Client: The target is a kinase/pyrophosphorylase from Gammaproteobacteria. How does a small helical binder cover a greasy patch of leucines and phenylalanines while satisfying the charges and backbone groups around it?

The target sequence is: MKRTAFFISDGTGLTAETLGHSLLAQLENITFTKLTCPYIETAEKARAMVQQINTAAEKDGGRPIIFDTLVNQEIRDILAESNGFM

The starting minibinder, 74 residues long, is: SREAMLDRFARDNARALRRNIEALYEFARETSPELARQFRPFYIRVMEAPGPEPLRRALRAVFEAARRRGAWRR

Modelled complex:
Amino acid sequence: MKRTAFFISDGTGLTAETLGHSLLAQLENITFTKLTCPYIETAEKARAMVQQINTAAEKDGGRPIIFDTLVNQEIRDILAESNGFM
Amino acid sequence: SREAMLDRFARDNARALRRNIEALYEFARETSPELARQFRPFYIRVMEAPGPEPLRRALRAVFEAARRRGAWRR
């Protein structure tokens, strides 16, 4: 089974990526495509992420997991409209 | 100060960690019963912890590794 994990940050994403890898390691019999998405700090970038998330959902045949460290609620609200789990 | 910035970073990442653990459990439940079964003991342990200490310890270890990696990358 293959799914996609997005690590979304308004900064570099390195710490969120490290934490996300540790959490995903708890699951067996699943393979993740892991994408680190840094500097997502504008509504325009967030909407582009939604498109990528929805494309991954279609490609995998299943909803992606989203790990975020965002503090801006507007950005989080935009991402929450995607077909991913937040 | 640097110490104050590190404390805020740890607090901010601890909140994100809890949120992300909850999101991952939802993901597991909707993806397959087997994934939910695999993740549930970890999820319960985290949610039933008497405070945030288990989360802080895990975050501290990751935070220290990130500091070392960041310093070497500069």

Consultant: It has to match the patch's shape and offer partners to any polar groups it takes out of water. Initially it meets the target mainly through helices 2 and 3. The structures here, and every verdict on binding, are computed rather than measured. Each mutant is compared with the parent sequence, meaning the best design so far.

Client: Would R69K in the binder disrupt binding to the target?

Consultant: No, predicted binding looks undisturbed. R69, on helix 4, has no steady target contact. The lysine forms a salt bridge with target E28 and a hydrogen bond to the backbone of target A25. These may only repay the cost of displacing water. The edit is not kept.

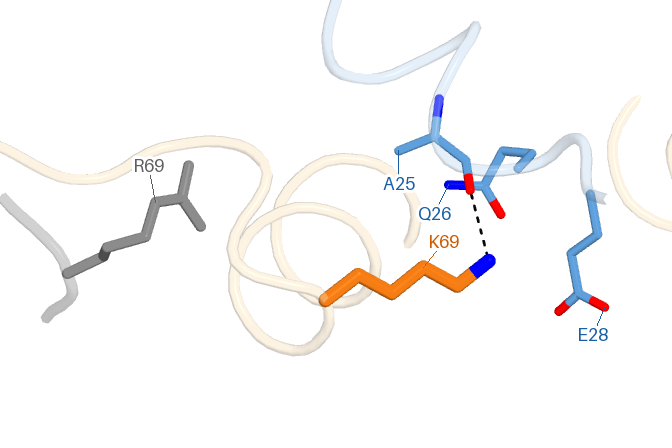
R69K near target A25, Q26 and E28, with the old binder laid onto the new pose, the old side chain gray, the new one orange and target residues blue. Here and below, any dashes link polar atoms that lie close in one sampled model; the description keeps to bonds found in a majority of the models.

Client: True or false: Q38R would boost the binder's affinity for the target.

Consultant: False; predicted affinity goes down. Q38, on helix 3, rests against target E28 and hydrogen-bonds to its backbone. Arginine exchanges that for a salt bridge to the same residue, while binder F27 picks up target L27. The charge pair seems a poor substitute for the close backbone contact, and Q38 stays.

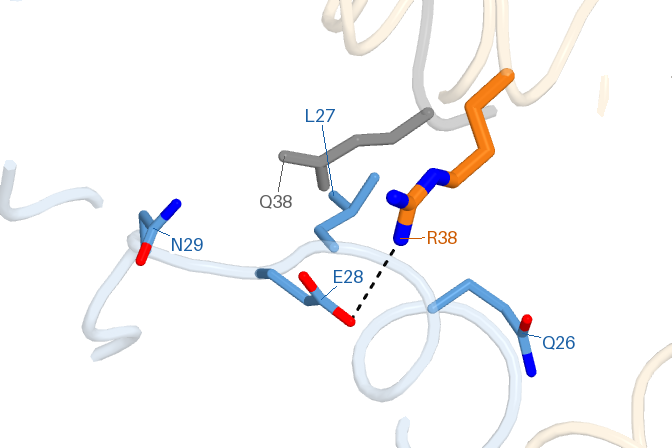
Q38R beside target Q26, L27, E28 and N29.

Client: What do F9Y and A23I together do to affinity?

Consultant: They leave modelled affinity about where it is. On helix 1, F9 lies against target T15, which tyrosine only grazes. On helix 2, isoleucine keeps alanine's contact with target M86 and adds F85. Other contacts form with target L19 and L27, but binder N20 loses its backbone hydrogen bond to target D68, and binder L24 leaves target I65 and F67. Gains and losses may cancel. Neither edit is carried forward.

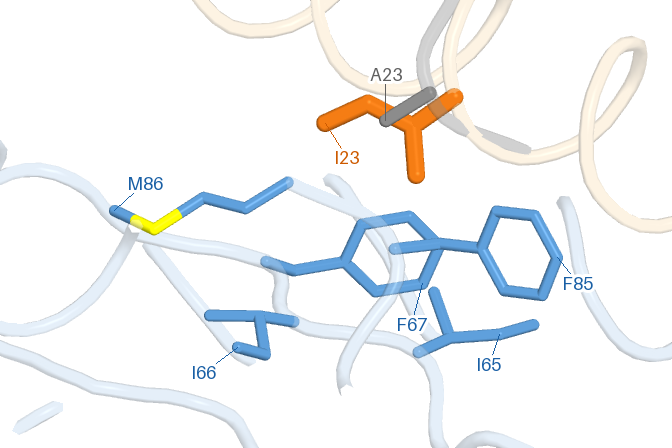
A23I among target I65, I66, F67, F85 and M86.

Client: True or false: F9A strengthens binding to the target.

Consultant: False; computed binding is essentially unchanged. Alanine touches target L19, whereas phenylalanine touches T15. Removing a whole ring at no evident cost suggests that it contributes little here. The parent sequence stands.

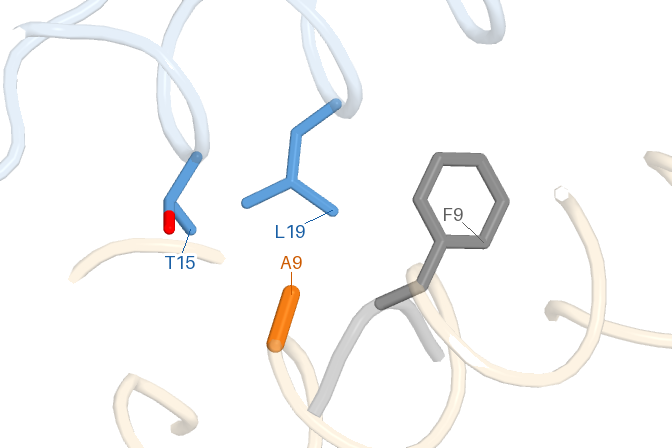
F9A near target T15 and L19, with the old binder overlaid on the new pose.

Client: Would A23P disrupt binding?

Consultant: Yes, binding is predicted to weaken. Proline still meets target M86 and adds F85, with new contacts elsewhere to target L27 and L70. However, binder I21 loses target L23, and binder Q38 loses its hydrogen bond to target E28. Proline lacks the amide hydrogen that a helix relies on, so it may distort helix 2. Alanine stays.

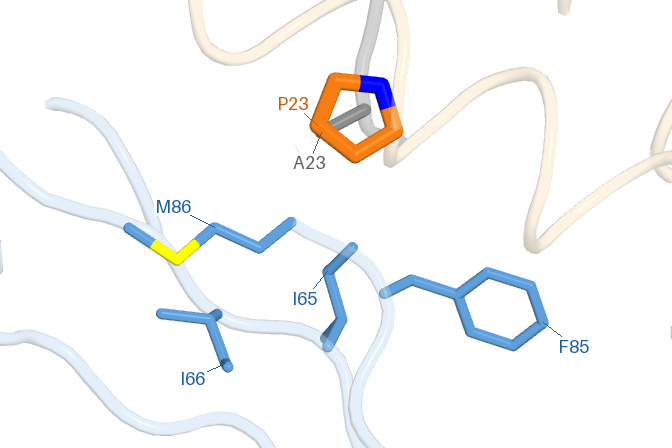
A23P beside target I65, I66, F85 and M86.

Client: True or false: M5L would boost affinity.

Consultant: False; predicted affinity stays level. Neither side chain makes a lasting target contact from this helix 1 position, so exchanging one nonpolar residue for another probably changes little. M5 is retained.

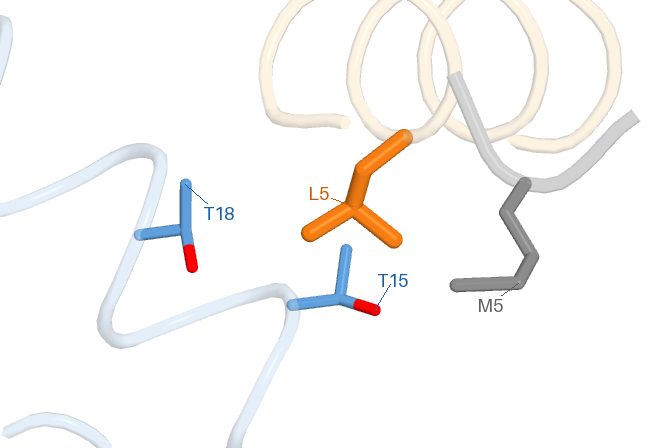
M5L near target T15 and T18, with the old binder superimposed on the new pose.

Client: What does F27I do to affinity for the target?

Consultant: It sharply reduces predicted affinity. From helix 2, F27 nestles among target R3, I30, F32, P64, I65 and F85. Isoleucine reaches only R3 and F85. Binder R19 also shifts to target M86, giving up D68 and R76. The shorter, branched side chain apparently cannot fill a pocket suited to a flat ring, so the edit is dropped.

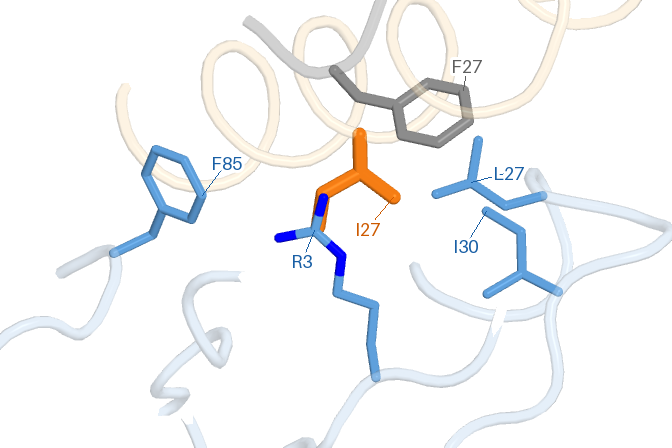
F27I among target R3, L27, I30 and F85, with the old binder laid onto the new pose.

Client: True or false: E26R with F42L strengthens binding.

Consultant: False; modelled binding is essentially unchanged. On helix 2, arginine lies against target F85 as glutamate does, and adds a hydrogen bond to the backbone of target M86. On helix 3, F42 contacts target L23, whereas leucine merely brushes L23 and Q26. The edits could offset each other or both matter little. Neither is kept.

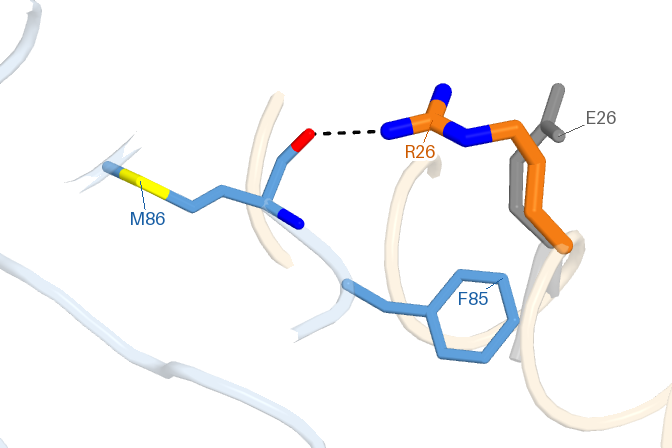
E26R beside target F85 and M86.

Client: Would R73K disrupt binding?

Consultant: No, it looks undisturbed in the prediction. This loop position keeps its positive charge and has no steady target partner either way. Binder W72 gains a contact with target S22, without evident benefit. The parent sequence is unchanged.

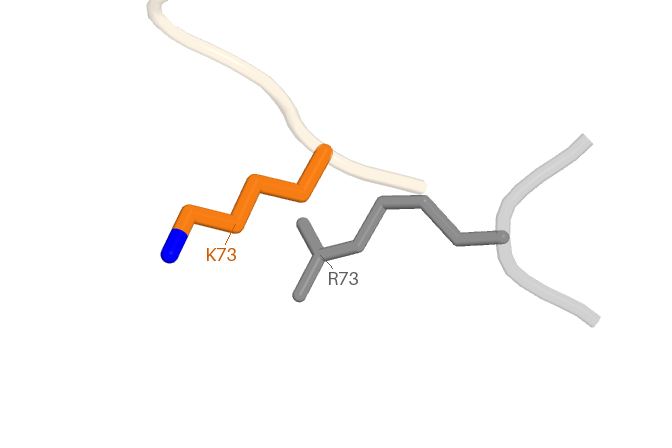
R73K, with the old binder overlaid on the new pose and no target residue close enough to draw.

Client: True or false: F9M would raise affinity.

Consultant: False; expected affinity stays level. Flexible methionine keeps the contact with target T15 and also reaches L19. As with alanine, the result suggests a tolerant position, and F9 remains.

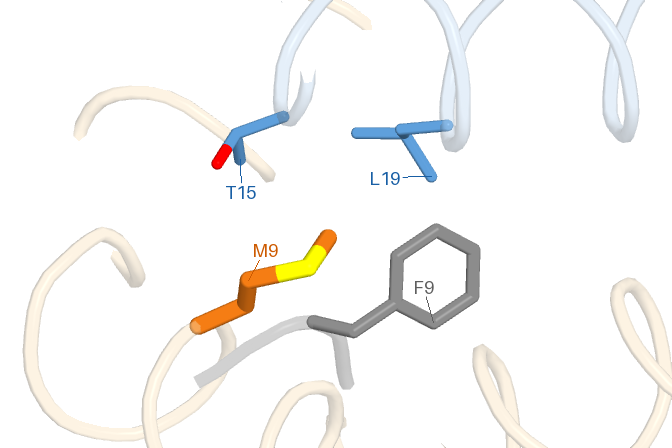
F9M near target T15 and L19, with the old binder superimposed on the new pose.

Client: What does A66T do to affinity?

Consultant: It leaves computed affinity alone. Threonine adds a hydroxyl and some bulk to helix 4, but like the alanine it finds no consistent partner on the target. It is not carried forward.

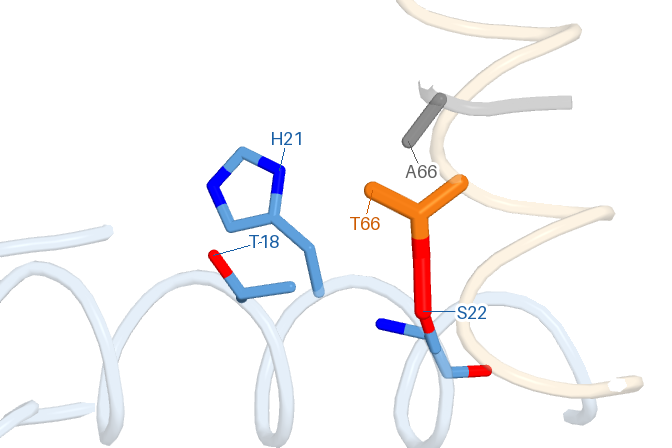
A66T near target T18, H21 and S22, with the old binder laid onto the new pose.

Client: True or false: L35D with V62L strengthens binding.

Consultant: True, predicted binding improves. L35, on helix 3, lies against target L27 and I30. Aspartate still touches L27, and hydrogen-bonds to the backbone of target E28 and N29 and to the N29 side chain. A short carboxylate is well suited to accepting hydrogen bonds from a loop's amides. On helix 4, leucine reaches target Q26, where valine has no steady contact.

Binder L24, F27 and A28 also gain target L27, while binder F39 loses it and binder Q38 lets go of target E28. Neither edit appears alone, so the credit cannot be divided. This mutant becomes the parent sequence.

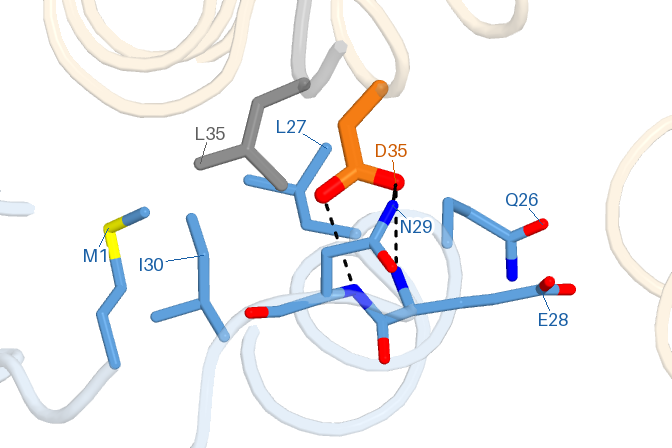
L35D beside target M1 and Q26 through I30.

Client: Would F9L disrupt binding in this new parent sequence?

Consultant: No, modelled binding looks undisturbed. Here F9 touches target T15, L19 and T69, and leucine retains only L19. Contacts gained elsewhere, including binder F39 with target L23, may compensate, though the position again seems undemanding. The edit is not kept.

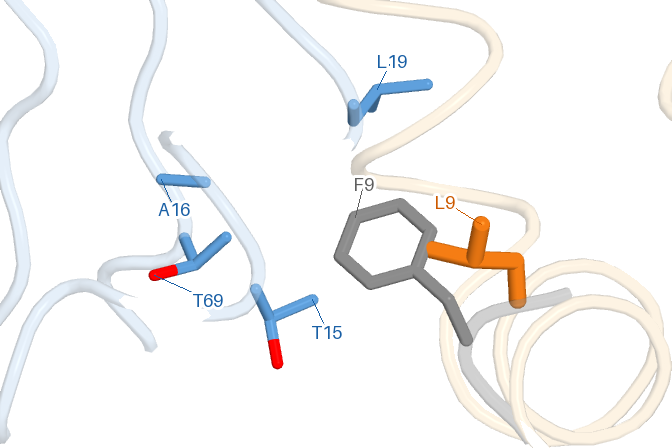
F9L among target T15, A16, L19 and T69.

Client: True or false: L24F would boost the binder's affinity.

Consultant: True, predicted affinity goes up. Binder L24, on helix 2, sits against target L23, L27, I65 and F67. Phenylalanine gives up I65, keeps the others and reaches the target's own L24. The broader ring plausibly fills this hydrophobic hollow better, although helix 1 contacts also rearrange. L24F joins the parent sequence.

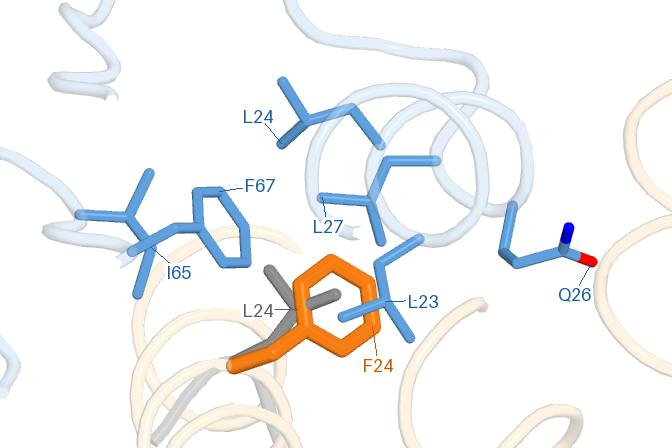
L24F among target L23, L24, Q26, L27, I65 and F67.

Client: What does W72F do to affinity?

Consultant: It raises computed affinity. From this binder loop, either ring rests on target T18 and H21, and the mutant adds a contact between binder F63 and target T18. The smaller ring may let helix 4 settle closer, but the contacts do not fully explain the gain. W72F is carried forward.

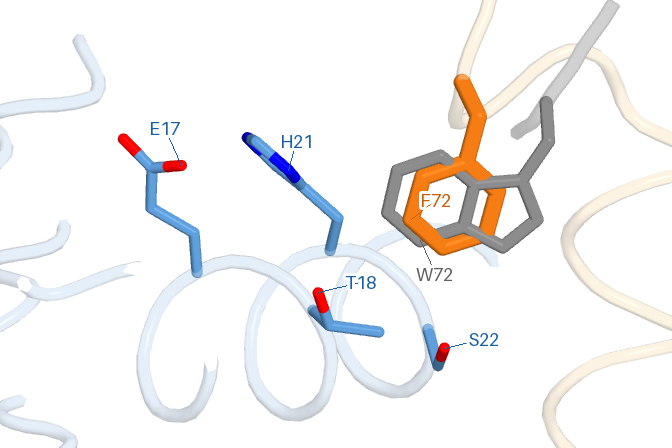
W72F beside target E17, T18, H21 and S22.

Client: True or false: N20Y strengthens binding to the target.

Consultant: False; predicted binding gets much weaker. N20, on helix 2, fits against target L19 and F67 and hydrogen-bonds to the backbone of target D68. Tyrosine keeps L19 and bonds to the backbone of both D68 and T69, but loses F67, while binder F9 loses target T69. Despite the added hydrogen bond, the ring may be too bulky for this spot. N20 stays.

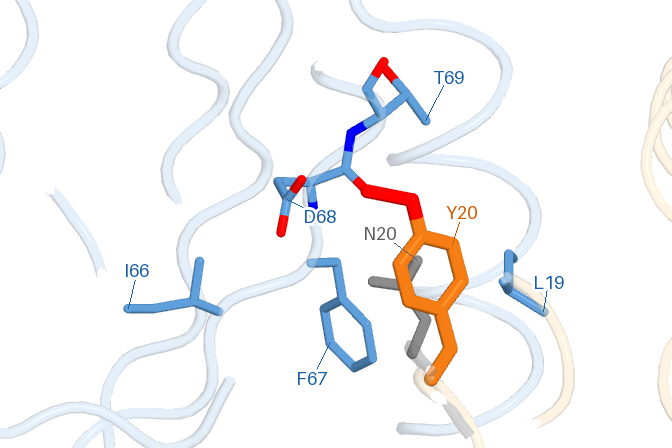
N20Y among target L19, I66, F67, D68 and T69.

Client: Which design comes out best overall?

Consultant: The one carrying L24F, L35D, V62L and W72F. It is predicted to bind far better than the start, and its interface is modelled with confidence.

Its sequence is: SREAMLDRFARDNARALRRNIEAFYEFARETSPEDARQFRPFYIRVMEAPGPEPLRRALRALFEAARRRGAFRR

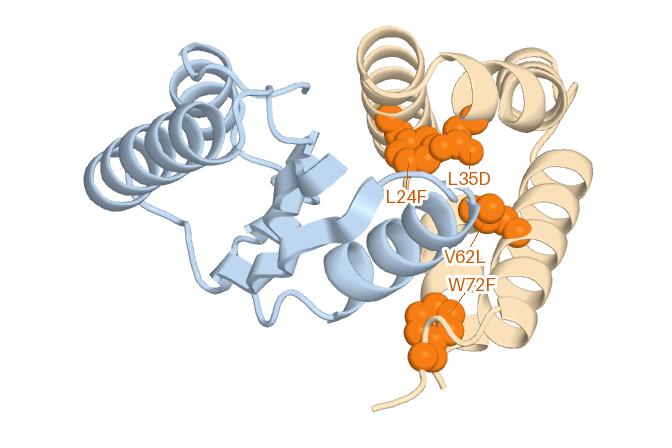
The whole final complex, with the target pale blue, the binder pale orange and side chains that differ from the start as orange spheres.

Client: So what does this target want from a binder?

Consultant: The predictions favor aromatic rings on helix 2, with F24 against target L23, L24, L27 and F67, and F27 in the pocket that includes target I30, F32, I65 and F85. Around them they favor compact polar residues that bond to target backbone: N20 at D68, and D35 at E28 and N29. D35 is supported only together with L62, which lies against target S22, L23 and Q26. At binder position 72, facing target T18 and H21, phenylalanine is preferred to tryptophan.

They argue against isoleucine in place of the ring at binder position 27, bulky tyrosine at 20 and proline at 23, and, in the starting design, arginine at 38. Position 9 tolerates varied side chains, and new salt bridges to target E28 bring no predicted gain.